# Binding a strand edge beside an acidic helix

How do you grip a protein where the exposed edge of a beta strand lies beside an acidic helix? The strand offers backbone hydrogen bonds and the helix offers charge, but water already satisfies both, and a binder has to compete with it. That is our problem with an anti-sigma factor antagonist from Cyanobacteriota.

Here is the target: MNLTMNFQVTVNIDNEIAAIYLSGELTSNTFSEFQEVIEQVSDVNIQKLYLHMEKLTYMSSAGLRVIIFAKQKMGSQVDIYIIGASEMITDTLKKTGFHHSVILQDSI

And here is our starting nanobody: QVQLVESGGGLAKPGGSLRLSCVATGTISRIYKMGWYRQAPGKDRELVAEINSRGSTNYADSVKGRFTISRDDAKNAVYLQMSDLKSEDTAVYYCNIRTVTRSPGEITYTLYWGQGTRVTVSS

Co-folded model of the target and the binder:
Amino acid sequence: MNLTMNFQVTVNIDNEIAAIYLSGELTSNTFSEFQEVIEQVSDVNIQKLYLHMEKLTYMSSAGLRVIIFAKQKMGSQVDIYIIGASEMITDTLKKTGFHHSVILQDSI
Amino acid sequence: QVQLVESGGGLAKPGGSLRLSCVATGTISRIYKMGWYRQAPGKDRELVAEINSRGSTNYADSVKGRFTISRDDAKNAVYLQMSDLKSEDTAVYYCNIRTVTRSPGEITYTLYWGQGTRVTVSS
């Protein structure tokens, strides 16, 4: 019996709003797919970025570094929202102080 | 649902050869990259080899000249031919595939990992 581990990132861009949906575990083994999507989104003129984490079950420091990269890449002109992140993930953002650079919400 | 079926692991002597196979089955979107990673006890998982949809390859320095990655798009398969095996090649080997699905206004990237196949190189 072979079980397949799954990490998925879906991106939707409409009217200067990008939504990225993360599913699974965001780790040193999976972060590159998320980072590549961030790079693609940064090439488009957007005003808001929604990072949907309702289905994200775990985030390592590698995942946090991609979110920091996203803010650095997109600059102060783009509002970044983190939607539906677990308490563990939001606590990590608060401990690093990065929660001051993004907008944490339970839902849109 | 995608399933990855890995095979070809086992015991080898130094200088020997093994061929790992990984076949993806199920409803599979376009595969744009396939690869092999390995993890020795107490170490992080590391890239061994990867191949993109155009056939371009990338190898870890430690395996260059000894390992060859190839793919068979008709079978959705990726292979790792391992030659001149060394004790430091002992690890669990994982395949992965990376797929993309496009629809109007939406792009989904999915990363699938196999469960791993053990390779042991010892005298």

All the structures we discuss are computed, and so are the outcomes judged from their interfaces; nothing is measured. Numbering runs sequentially along each chain, with no antibody scheme.

In the starting model, the binder's CDR3 loop lies along the strand, with binder I107, Y109 and L111 pairing backbone to backbone with target V11, V9 and F7. We make each variant from the best design so far.

## Where CDR3 meets the strand

We begin with L111F+Y112Q. Besides its backbone pairing, binder L111 rests against target T30 and E33, while binder Y112 touches target T4. What this pair does, basically, is sharply reduce predicted binding. No reliable complex emerges, so we keep the starting design. Phenylalanine may crowd the site, but we cannot separate the two changes.

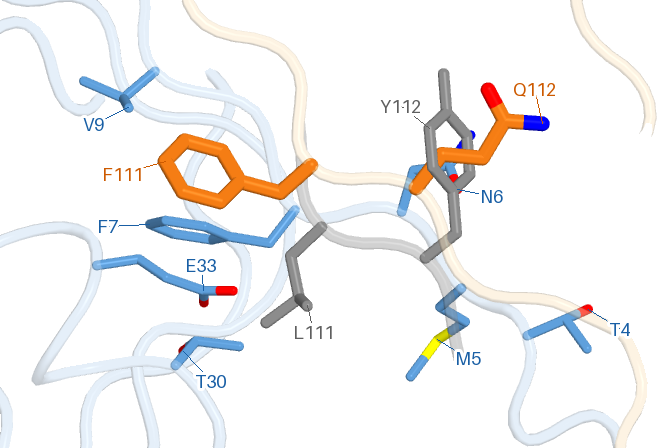
Here is L111F+Y112Q near target T4, F7, T30 and E33, with old side chains gray, new ones orange and target residues blue. Here and below, any dashes link polar atoms that lie close in one sampled model; some don't hold up in repeat predictions, and the text doesn't count them.

Next is G105N+Y109R. The glycine's backbone hydrogen-bonds to target N12; the tyrosine lies against target V9 and V37 and bonds to Q40. The binder bearing both changes is predicted to engage more tightly than the starting design, and we carry both forward. The backbone bonds remain, and R109 now forms salt bridges with target E33 and E36. Charge pairing is a plausible reason, although the asparagine may contribute too.

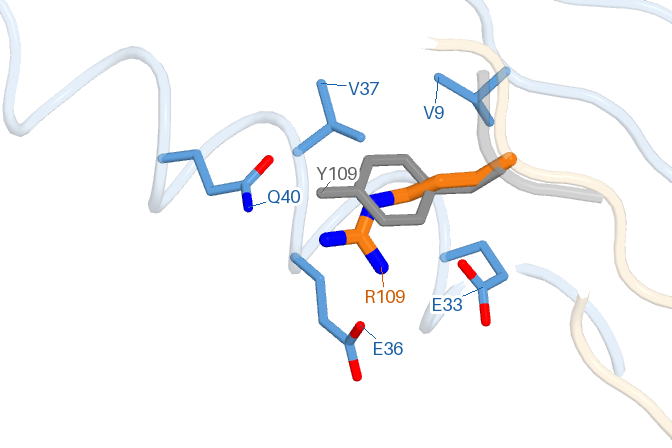
Y109R is shown with target V9, E33, E36, V37 and Q40.

Now take R109D+Y112R, replacing that bridging arginine and a tyrosine that touches target T4 and N6. Introducing these changes greatly decreases predicted affinity, leaving no dependable bound arrangement. Aspartate could be repelled by the helix's glutamates, though the change at binder position 112 may also matter.

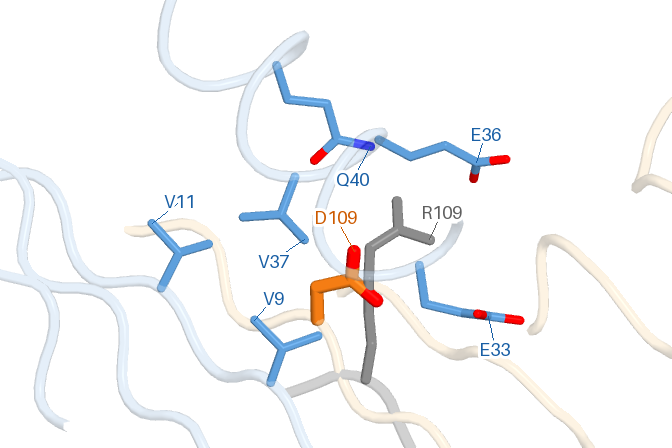
R109D is shown with target V9, E33 and E36.

What about I107A? The isoleucine pairs with target V11 through its backbone. Modelled engagement wanes. Alanine keeps that pairing, and binder N105 gains one with target I13, but farther along, binder W113 loses its pairing with target M5, and binder L4 and Y112 leave target T4. Isoleucine branches at its beta carbon, which favors an extended backbone, so it may help hold the strand in shape.

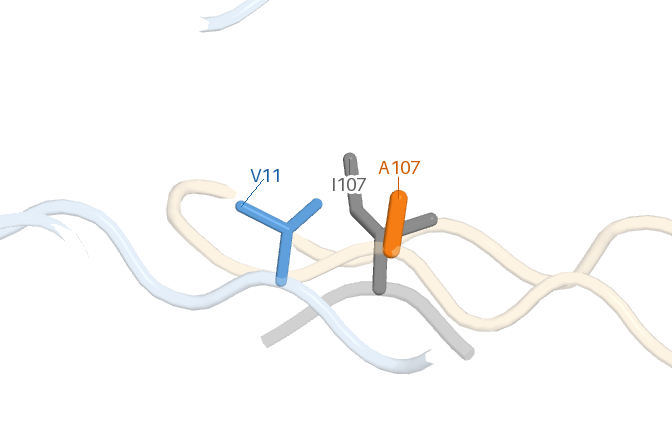
I107A appears opposite target V11.

Consider Y32R+T108Y. Binder Y32, in CDR1, hydrogen-bonds to target E33; binder T108 touches target Q8 and bonds to T10. In the prediction, what these changes do is cut binding severely. The binder has no convincing placement, so contacts cannot tell us why. Adding positive charge near the helix is evidently no guarantee when the strand changes too.

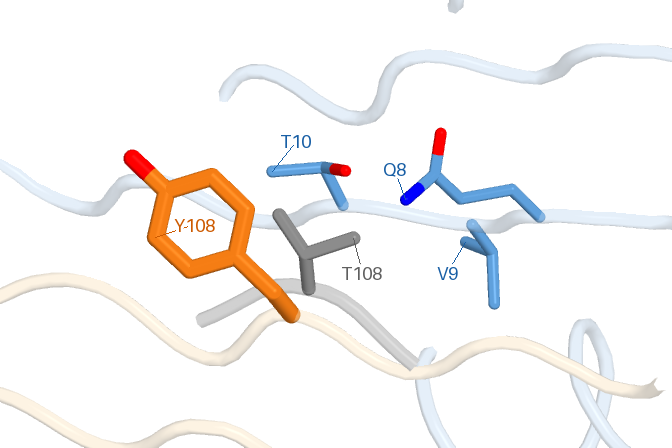
T108Y appears beside target Q8, V9 and T10.

With N105L+T110S, we replace an asparagine whose backbone bonds to target N12 and a threonine that bonds to target Q8. This binder is expected to engage less tightly than the best design so far. Both bonds survive, and serine also rests against Q8, but binder W113 shifts its backbone pairing from target M5 to T4. That shift might be the cost, and either change could cause it.

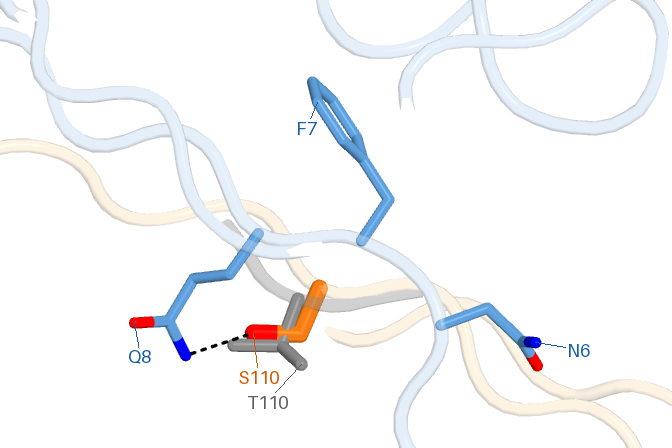
T110S is shown with target N6, F7 and Q8.

E106T changes a glutamate that leans on target T10. Introducing threonine decreases computed affinity. It hydrogen-bonds to target N12 instead, and binder N105 pairs with target I13, while contacts with target L3 and T4 drop away. As with I107A, a gain at one end of the strand may come at the other end's expense.

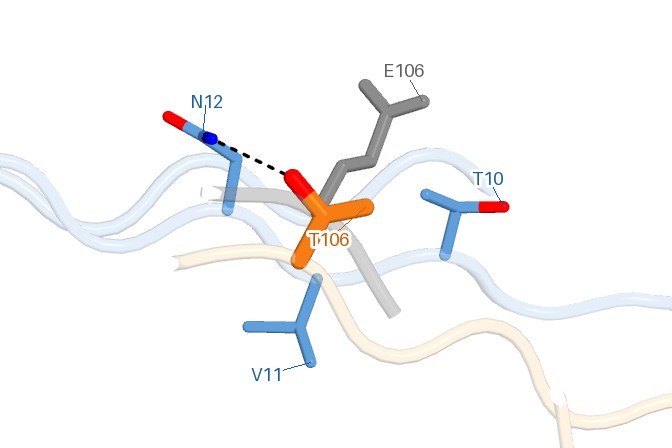
E106T appears with target T10, V11 and N12.

## Between the strand and the helix

Let's turn to R98E+L111Y. Binder R98, at the base of CDR3, hydrogen-bonds to target S32 and forms a salt bridge with E33, which binder L111 also touches. Predicted engagement falls steeply, with no trustworthy complex to inspect. Charge repulsion and crowding by the aromatic ring are both reasonable suspects.

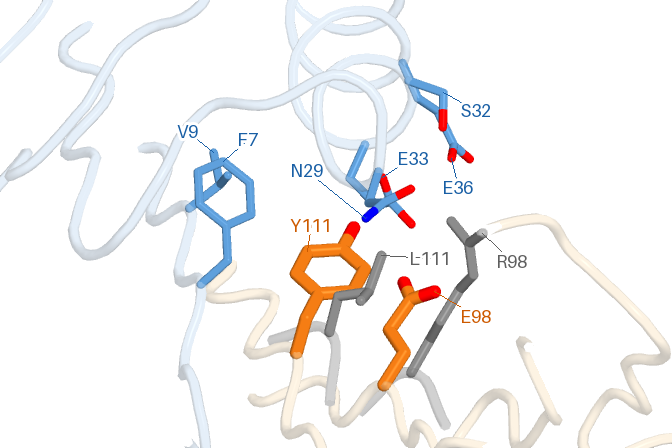
R98E+L111Y is shown with target F7, S32, E33 and E36.

Now R109S, on its own, replaces the arginine that bridges to target E33 and E36. What this does, basically, is reduce predicted binding drastically, and the binder finds no settled position. Remember that the starting tyrosine supports a complex without any charge. So the likely problem goes beyond charge: serine is too short to reach the helix as tyrosine and arginine do.

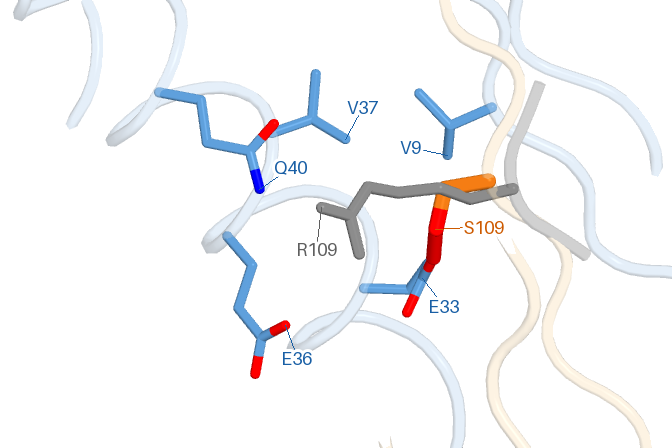
R109S appears with target V9, E33, E36 and V37.

L111Q puts an amide where leucine pairs with target F7 and rests against E33. The binder bearing it is predicted to hold less tightly than the best design so far. Yet glutamine keeps those contacts and adds hydrogen bonds to target S32 and the backbone of T30. Perhaps those bonds fail to repay the cost of taking an amide out of water.

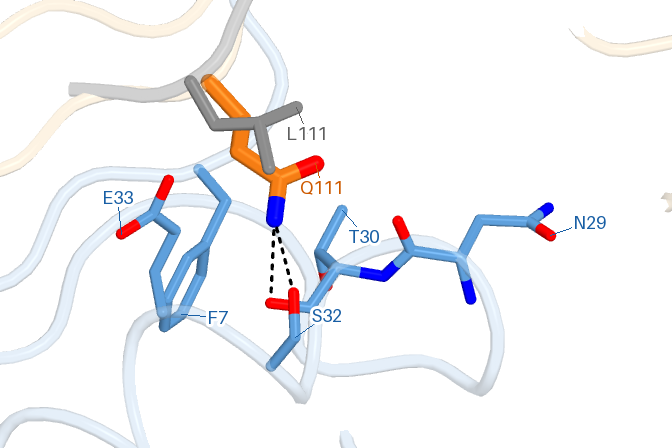
L111Q is shown among target F7, T30, S32 and E33.

Back along the strand, I107P+T110I changes the backbone partner of target V11 and the threonine bonded to target Q8. Introducing the pair lowers expected affinity dramatically, and no clear binding geometry remains. Proline lacks the backbone NH used in strand pairing, and isoleucine lacks threonine's hydroxyl; either loss could matter.

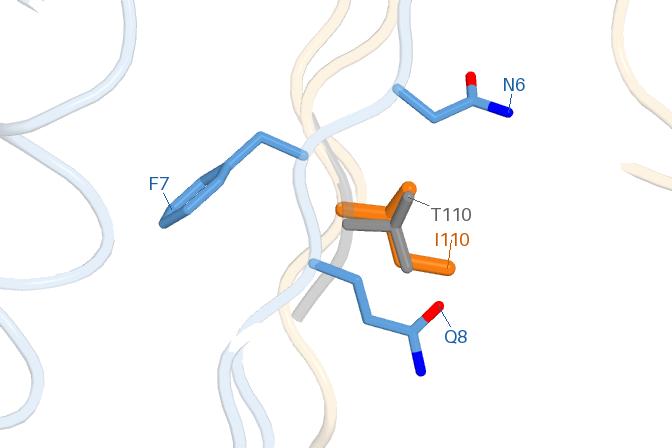
T110I appears beside target N6, F7 and Q8.

L111R places a positive charge where leucine touches target E33. Computed engagement weakens. The arginine does form a salt bridge with E33, and bonds to target S32 and the backbone of N29. But binder Y32 loses its bond to E33, and binder R45 and L4 lose contacts with target N29 and T4, respectively. The long side chain seems to gain its partners by disturbing other parts of the interface.

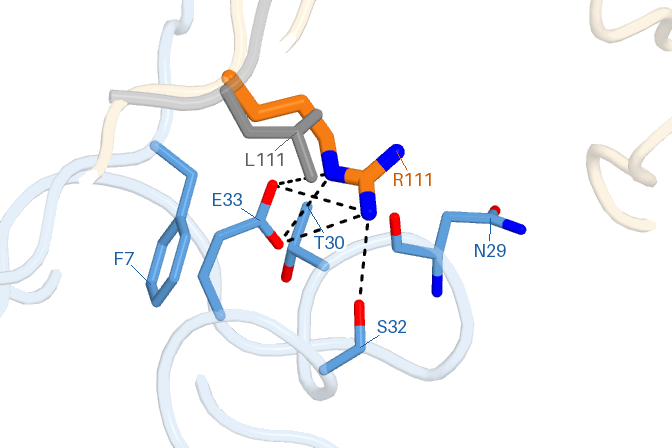
L111R is shown with target N29, T30, S32 and E33.

R98Y+R109Q replaces both arginines that form salt bridges with target E33. What the pair does in the model is greatly weaken binding, leaving the binder's placement uncertain. Both replacements can hydrogen-bond, but neither is charged, which plausibly leaves the acidic helix poorly matched.

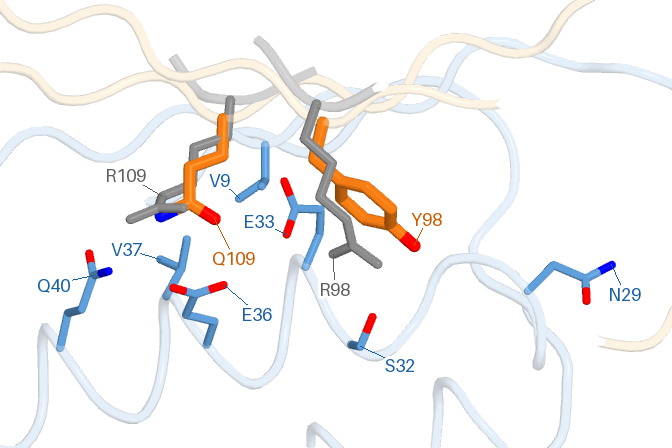
R98Y+R109Q appears with target S32, E33, E36 and Q40.

R98M changes only the binder arginine that contacts target S32 and E33. The binder bearing methionine is expected to engage less tightly than the best design so far. Methionine still lies against E33, but the salt bridge and the bond to S32 are gone, as is the bond from binder Y32 to E33. A flexible chain apparently preserves the fit without replacing what the charged tip supplies.

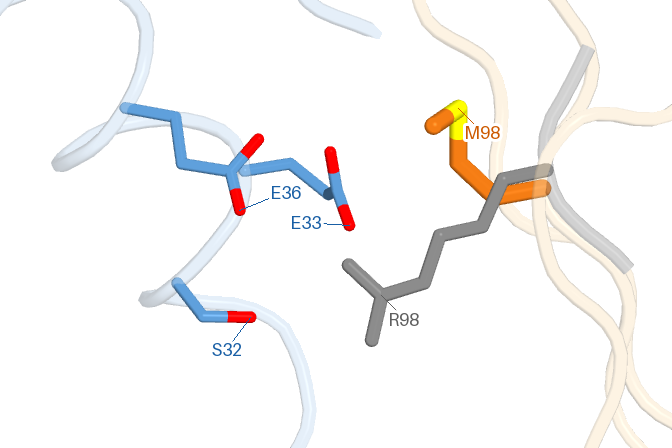
R98M is shown facing target S32, E33 and E36.

## Along the paired strand and its flanks

Y112F removes just the hydroxyl from a ring that touches target T4 and N6. Introducing it decreases predicted affinity. Phenylalanine stays against N6 but no longer touches T4, suggesting that the hydroxyl extends the side chain's reach or helps position the ring.

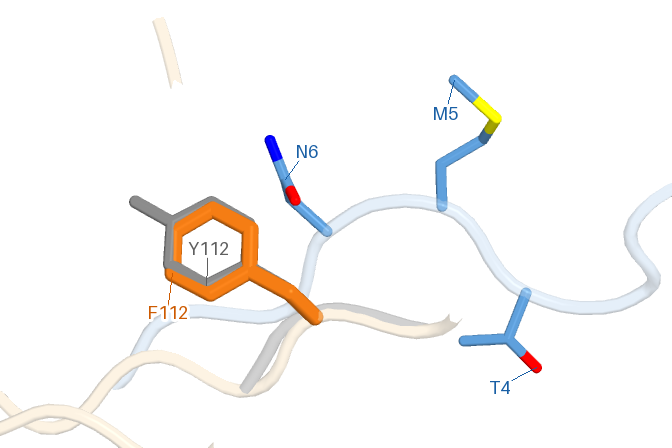
Y112F appears beside target T4, M5 and N6.

Over in CDR1, Y32I replaces the tyrosine that hydrogen-bonds to target E33. Modelled engagement persists about unchanged, and we keep the tyrosine. Isoleucine makes no lasting contact with the target, so that bond appears dispensable, perhaps because the binder's arginines already partner E33.

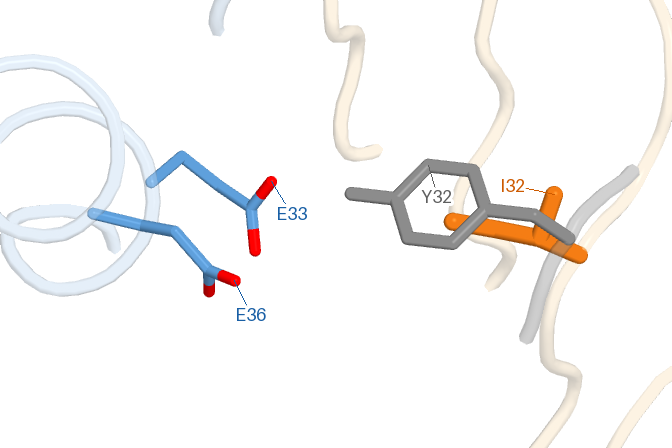
Y32I is shown with target E33 and E36.

Now consider R98Y+L111P. The arginine contacts target S32 and E33, and the leucine pairs with target F7 and touches E33. Basically, these changes reduce predicted binding by a wide margin, and no credible complex forms. Tyrosine cannot make the salt bridge, and proline cannot donate a backbone hydrogen bond, but we cannot apportion the loss.

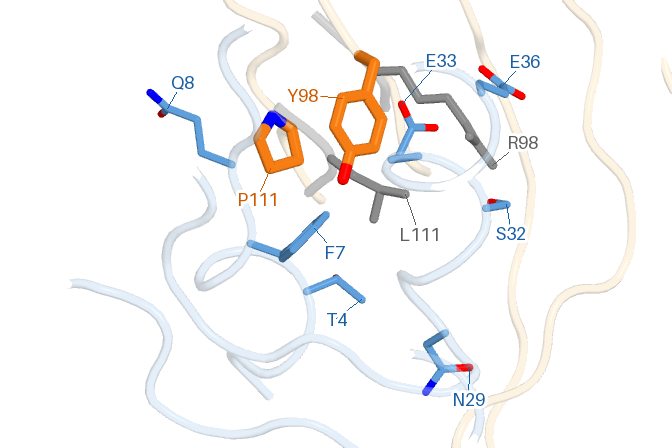
R98Y+L111P appears with target F7, S32 and E33.

L111V shortens that same leucine, opposite target F7 and against E33. The binder bearing valine is predicted to engage more tightly than the best design so far, and we carry it forward. Valine keeps the backbone pairing and nestles against target F7, T30 and E33. Nearby, binder Y37 comes to touch target N29, while binder R45 and R98 form hydrogen bonds with it, R98 giving up target S32. A compact, beta-branched side chain probably suits the strand and lets the surrounding surfaces settle together.

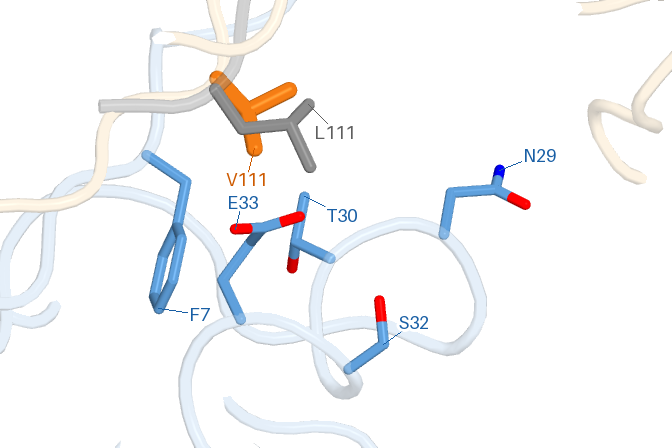
L111V is shown among target F7, N29, T30 and E33.

On that background, E106I replaces the glutamate resting on target T10. Introducing isoleucine leaves computed affinity about the same, so glutamate stays. The new side chain touches target N12 instead. Negative charge seems unnecessary here, although these local contacts don't explain why isoleucine is tolerated while threonine, in the earlier background, is costly.

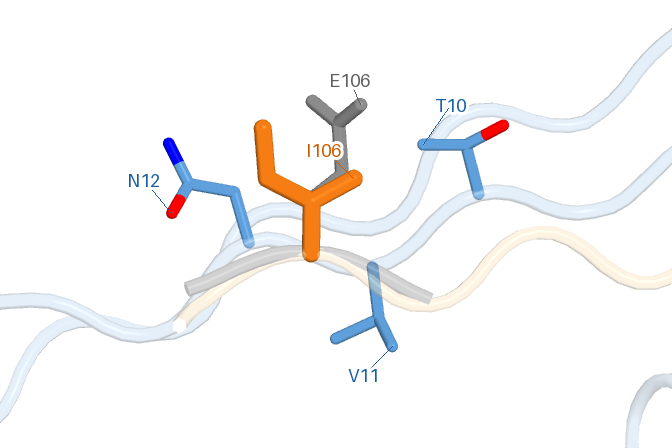
E106I appears with target T10, V11 and N12.

## The interface as a whole

The best design overall carries G105N+Y109R+L111V. Its predicted binding is far better than the starting design's, and its modelled interface is well defined.

Here is its sequence: QVQLVESGGGLAKPGGSLRLSCVATGTISRIYKMGWYRQAPGKDRELVAEINSRGSTNYADSVKGRFTISRDDAKNAVYLQMSDLKSEDTAVYYCNIRTVTRSPNEITRTVYWGQGTRVTVSS

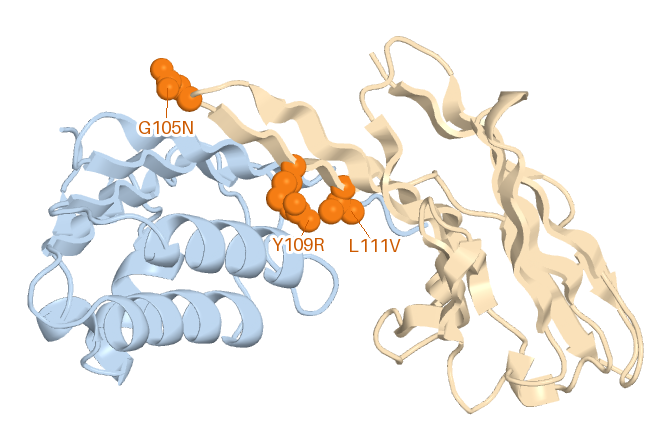
The whole final complex shows the target in pale blue and the binder in pale orange, with side chains that differ from the start as orange spheres.

So what does this target want? The predictions favor an extended CDR3 whose positions 107, 109 and 111 pair with target V11, V9 and F7. They prefer isoleucine to alanine at 107, and compact, nonpolar valine at 111, where glutamine and arginine fare worse despite their added hydrogen bonds. Tyrosine is preferred to phenylalanine at binder 112. Keeping the threonines at 108 and 110 is prudent, though neither is tested alone.

Facing target E33 and E36, the predictions favor arginine at binder 98 and a side chain long enough to reach the helix at 109, with arginine in the best design. Binder positions 32 and 106 allow some freedom. What the predictions advise against is a short residue at 109 and, more tentatively because the evidence comes from paired changes, acids facing the helix, aromatic rings at 111 and proline in the paired strand.